How does a binder grip a helical surface where greasy side chains lie among polar and charged ones? It has to cover the first kind without stranding the second away from water. That is the problem facing a nanobody at this site on a TolC family protein from Sphingobacterium. Every structure and change in binding here comes from a computational model, not from measurement.

The target: MEKELSAQTELAKVQFQNAVDNLAETIVQLTAAQLAHRQHTALYKNGLTPLVDFTQALYSINRAEIDYEIAQNNVWQAMLLLASAQGDISILLKATQY

The starting nanobody: EVQLVESGGGLVQPGGSLRLSCVGSGRTVLIDSMGWYRQAPGQEPEFLARITAIGRTKYADSVKGRFTISRDLAKSTVYLQMDYLKPEDTAVYYCNAKLLIGGGEAWGQGTQVTVSS

Predicted starting complex, target first:
């Protein structure tokens, strides 16, 4: 009984950490895409880069923003899993308050 | 588990400019948005500006056009550029980070901005 509860909690903690690690990776991708988009926008306005390169940078930043938002949701889902594994609604109540 | 440290405050003449910085440390990946508030002695704290990771901004009407918030996501740093400063802008300026749902908020220690001749 206690071994099963502890194992579920440890699995939930691992899944939470994986979600946080993935979020960190999407932040790296988003940062790079924001920089590239800013650079290509300046070059395009000055006629120094083709439209296709500007459009590729725009696609990349849109993709990075979506991946970032998905990663945030996955962290939220992992918090729900942890609350379920602990049998403790108080984690959910704190999350919904702020 | 997220700590914020403000800098860049000081004394400036009316009409001058200052740029505040706020550096986050700790589990900064959990920061959803960052913002700035100020509080003058004897007054309630006042919201100034907020920015999300994807760059969406919101400003209080009292500072629109004079203050600009920006963010360096990789450095977990937010900036407040303050132009055309007035004596009424004198206050302690606080950095705030809102964390993902359930994470609450983090606050910095504050940095004094004084606008005086």

Numbering runs sequentially along each chain, with no antibody scheme. Substitutions are always in the nanobody, and each mutant is built from and compared with the best design so far.

What does R27→K/A53→L/I101→D do? R27 in CDR1 grazes target F16. A53 in CDR2 lies against target Y68, its backbone hydrogen-bonded to target Q34, while I101 in CDR3 contacts target W76 and A95. The result is a large predicted loss, with no reliable placement of the nanobody. A charge beside tryptophan could be costly, but the substitutions cannot be separated.

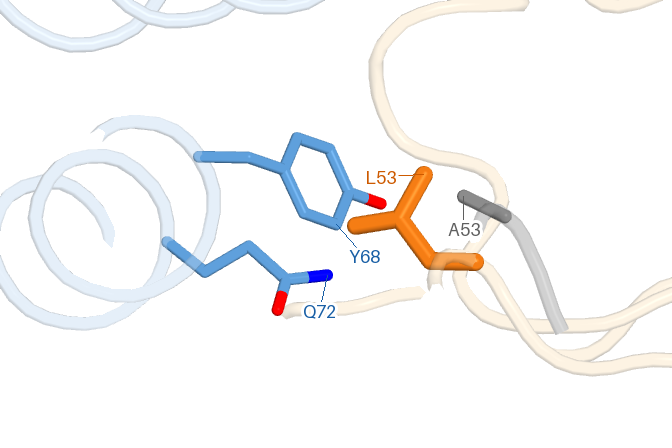
A53→L overlaid on the earlier pose near target Y68 and Q72, with the old side chain gray, the new one orange and the target blue. Dashes in these pictures mark polar contacts in a single prediction; only those that persist from model to model count as bonds in the text.

How does L30→I/A53→P/I101→V fare? It revisits A53 and I101 and adds CDR1's L30, which brushes target V20 and V75. This mutant is predicted to bind far worse. Its position on the target is uncertain, so contacts offer no explanation.

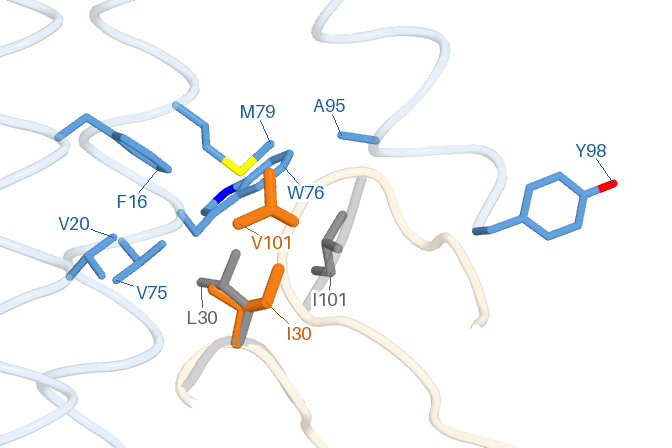
I101→V and L30→I overlaid on the earlier pose near target V20, V75 and W76.

What about I54→K/L100→A/I101→W? I54 in CDR2 rests on target E65, L100 in CDR3 on target Q72 and V75, and I101 on target W76 and A95. Affinity is expected to fall sharply. No dependable complex emerges, perhaps because shrinking one CDR3 residue while enlarging its neighbor spoils the loop's fit.

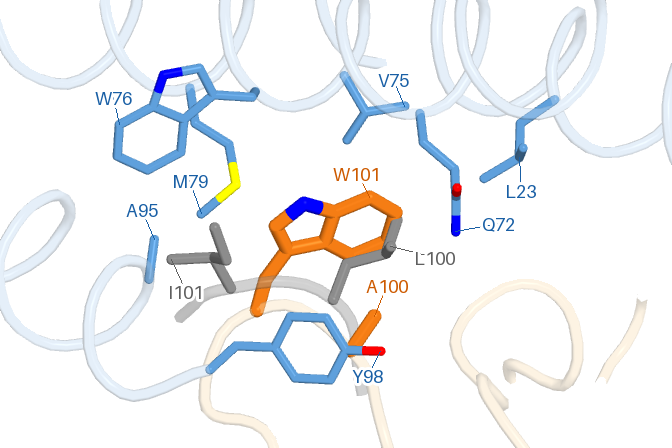
I101→W and L100→A near target Q72, V75 and W76.

What happens with L30→E alone? The leucine makes only glancing contact with target V20 and V75. The predicted loss is large, and the model cannot settle on a pose. In this setting, the two valines may be poor company for a carboxylate.

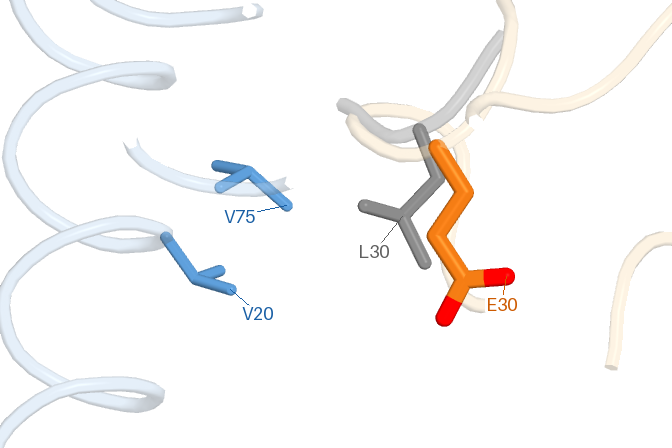
L30→E near target V20 and V75.

Where does V29→I/I54→T/G104→P lead? V29 in CDR1 nestles against target L23, A24 and I27, I54 meets target E65, and G104 in CDR3 has no lasting contact. By the model, the mutant is much less likely to bind. It has no convincing pose, though crowding at 29 or a stiffened CDR3 could contribute.

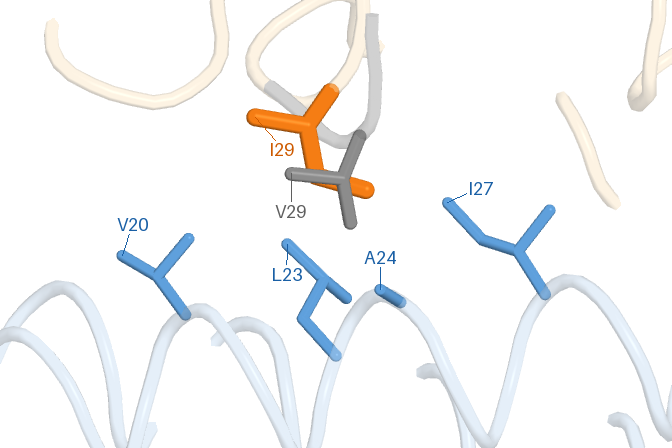
V29→I near target L23, A24 and I27.

And I54→T as part of D32→K/I54→T/L99→S? D32 in CDR1 hydrogen-bonds to target Q72, I54 contacts target E65, and L99 in CDR3 has no regular partner. Predicted binding is essentially unchanged. K32 only skims Q72, but T54 reaches both E65 and Y68 on the target. Nanobody I101 trades target A95 for F16 and M79, so gains and losses may cancel.

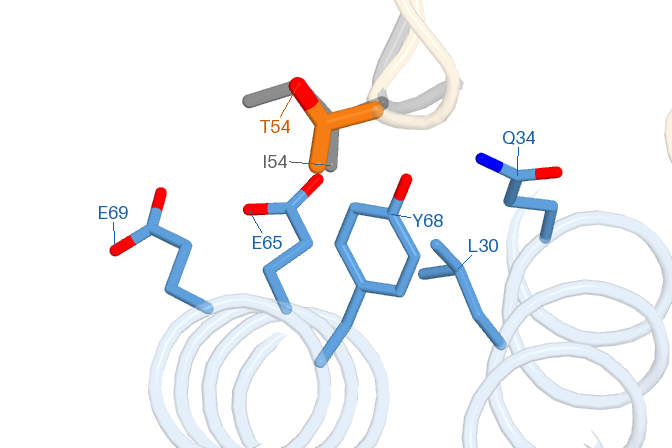
I54→T near target E65, Y68 and E69.

What does a hydroxyl do, in A53→T? The alanine touches target Y68 and bonds to target Q34 through its backbone. The model sees no real difference. T53 hydrogen-bonds to Y68 instead, while nanobody framework residue R71 picks up Q34, which looks like an even exchange.

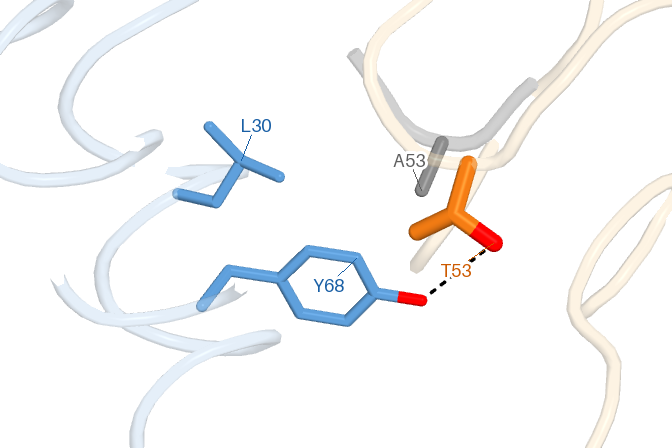
A53→T near target L30 and Y68.

How does D32→K/M34→V/K58→N compare? D32 bonds to target Q72, while neither M34 in CDR1 nor K58 in CDR2 steadily touches the target. The mutant is predicted to bind worse and lacks a trustworthy pose. Position 34 usually faces a nanobody's core, so valine might disturb the loop's support.

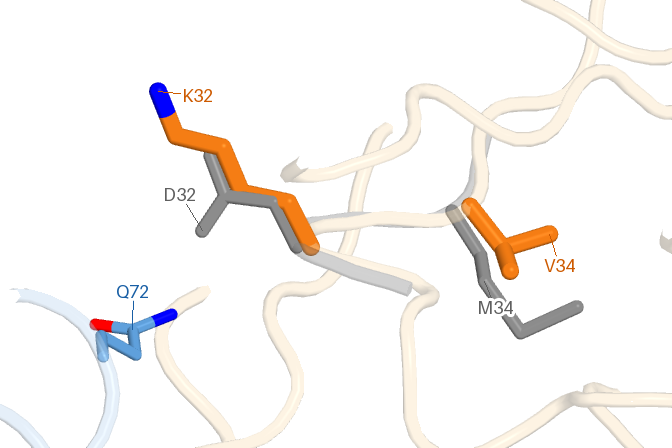
D32→K and M34→V, with target Q72.

What comes of I31→P? This CDR1 isoleucine sits at the edge of target Y68. The substitution is expected to reduce affinity greatly, and no clear binding arrangement appears. Proline restricts the backbone, possibly in a way this version of the loop cannot accommodate.

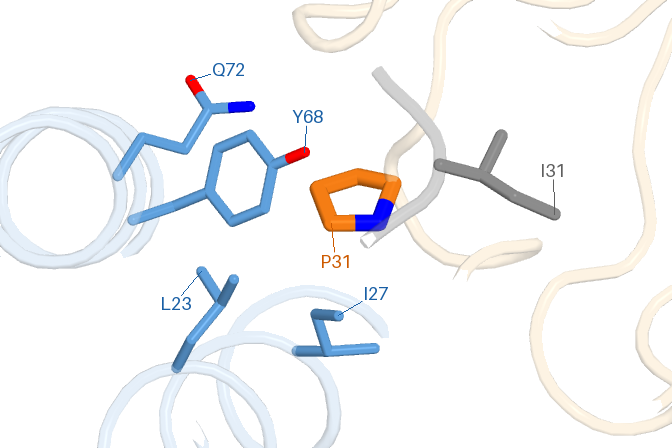
I31→P overlaid on the earlier pose near target I27, Y68 and Q72.

What about an aromatic ring, with L100→Y? The leucine lies against target Q72 and V75. A large predicted loss follows, with the nanobody's placement unresolved. Tyrosine may be too bulky for this spot on the helix.

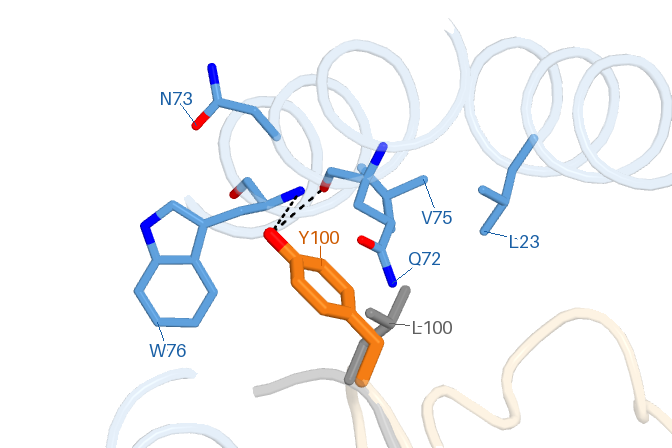
L100→Y near target Q72, V75 and W76.

How do D32→K/I54→T/K58→N behave together? D32 bonds to target Q72, I54 rests on target E65, and K58 has no steady partner. Predicted affinity stays about level. T54 keeps E65, and K32 lightly touches target Y68 and Q72. The tolerance of K32 and N58 here casts suspicion on M34→V in the earlier mutant, without proving it responsible.

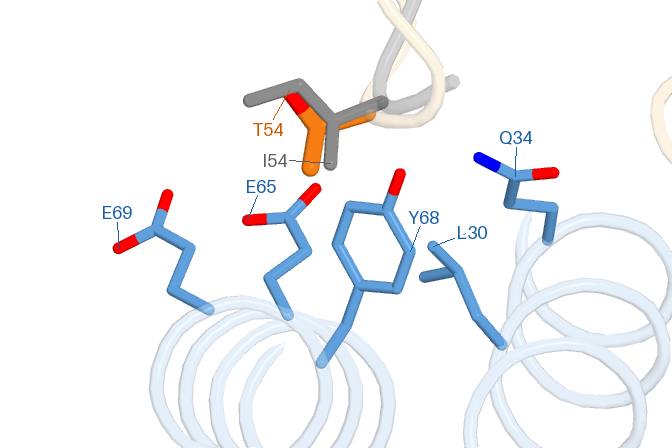
I54→T near target Q34, E65 and Y68.

What happens with L30→E/I31→P/I101→P? L30 brushes target V20 and V75, I31 grazes target Y68, and I101 contacts target W76 and A95. This is a predicted gain, and the mutant becomes the best design so far.

The nanobody shifts on the target. E30 now lies against target I27, which P31 just reaches, and P101 meets target V75, W76 and M79. Nanobody D32 adds contact with target L23 and a hydrogen bond to target Y68. In exchange, V29 lets go of target L23 and I27, and A53 loses its bond to target Q34. Both L30→E and I31→P were large predicted losses alone, so the benefit seems to depend on the combination, perhaps because the new pose gives them different surroundings.

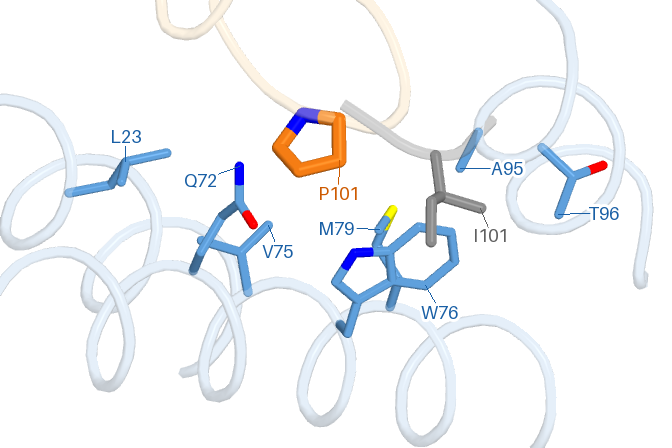
I101→P near target V75, W76 and M79.

With those three carried forward, what does E30→D do? The glutamate leans on target I27. The mutant is less likely to bind, by the model. D30 only grazes target I27 and T31. Nanobody A53 also loses I27, and framework Y37 loses its hold on target Y98. Since the charge is the same, glutamate's extra methylene probably supplies useful reach.

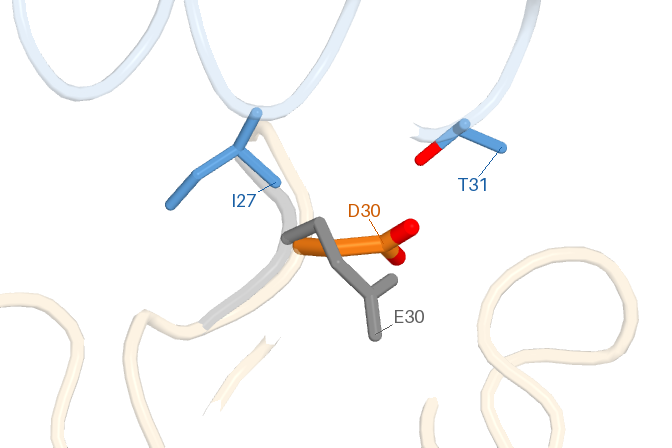
E30→D near target I27 and T31.

What is the effect of K58→L? In the shifted pose, K58 lies along target Y98 and hydrogen-bonds to it. Predicted binding drops steeply, and no secure pose remains. Leucine cannot make that bond, which suggests that a position with no steady contact at the start now matters.

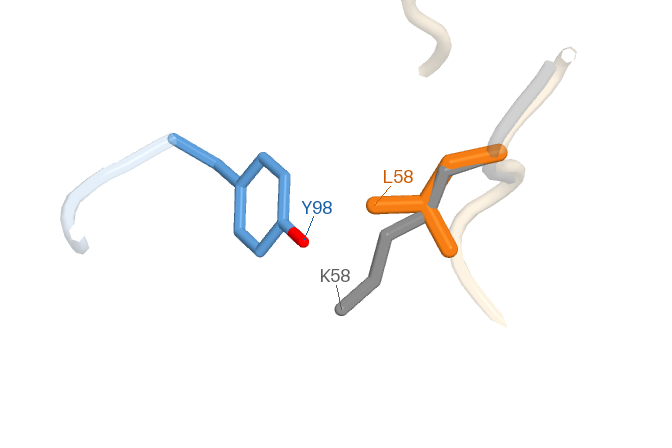
K58→L overlaid on the earlier pose near target Y98.

How does L100→Y fare in this background? L100 now contacts target F16 and V20. The substitution is expected to enhance affinity, and it is carried forward. Y100 keeps both partners, and nanobody P101 gains target A95. The ring probably finds room and aromatic company beside F16 that it lacked at Q72 and V75.

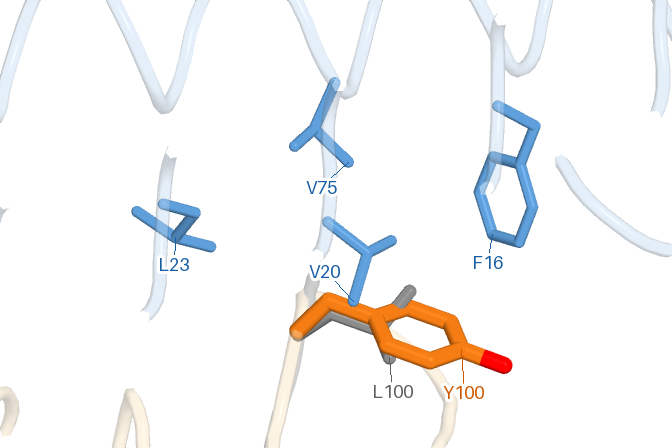
L100→Y near target F16 and V20.

What does E30→L/R50→H/R56→G do? E30 contacts target I27, while in CDR2, R50 skims target Y98 and R56 forms a salt bridge with target E69. The mutant is predicted to bind far worse and cannot be placed with confidence. Glycine removes the salt bridge, a plausible cost, though any of the three could be responsible.

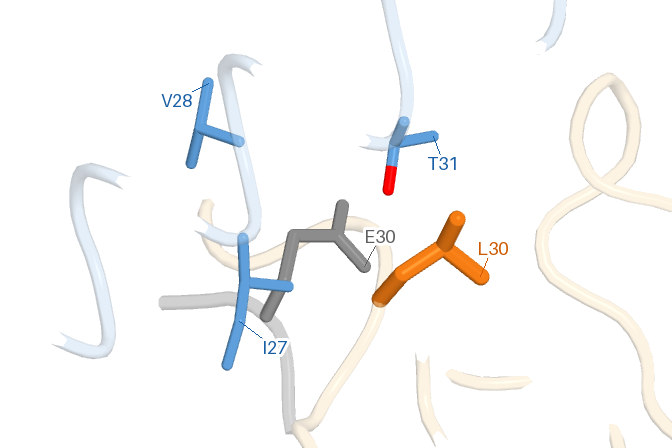
E30→L overlaid on the earlier pose near target I27, V28 and T31.

The best design overall carries L30→E/I31→P/L100→Y/I101→P. It is predicted to bind far better than the start, with moderate confidence in the modelled interface.

Its sequence: EVQLVESGGGLVQPGGSLRLSCVGSGRTVEPDSMGWYRQAPGQEPEFLARITAIGRTKYADSVKGRFTISRDLAKSTVYLQMDYLKPEDTAVYYCNAKLYPGGGEAWGQGTQVTVSS

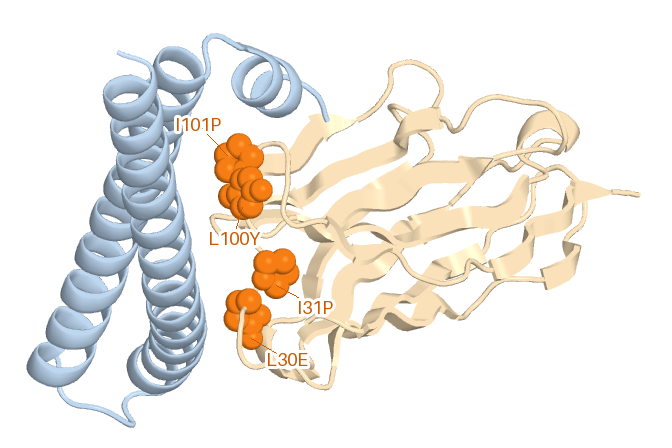
The final complex, with the target pale blue, the nanobody pale orange and the substituted side chains as orange spheres.

For this target, the predictions favor rings over the hydrophobic patches: nanobody Y100 against target F16 and V20, and P101 against target W76 and A95. In CDR1 they favor glutamate at 30, long enough to reach target I27, with proline at 31. These choices appear interdependent, since E30, P31 and Y100 each bring a predicted loss when placed alone in the starting design.

Polar partners complete the modelled interface. Nanobody D32 bonds to target Y68 and Q72, R56 pairs with target E69, and R71 bonds to target Q34, while A53 and I54 cover Y68. The target's terminal Y98 is held by nanobody Y37, F47, K58 and K98. Few of these are tested individually in the final pose, but the predictions argue against shortening E30, replacing the hydrogen-bonding K58 with leucine, or assuming that a substitution behaves the same way once the pose has moved.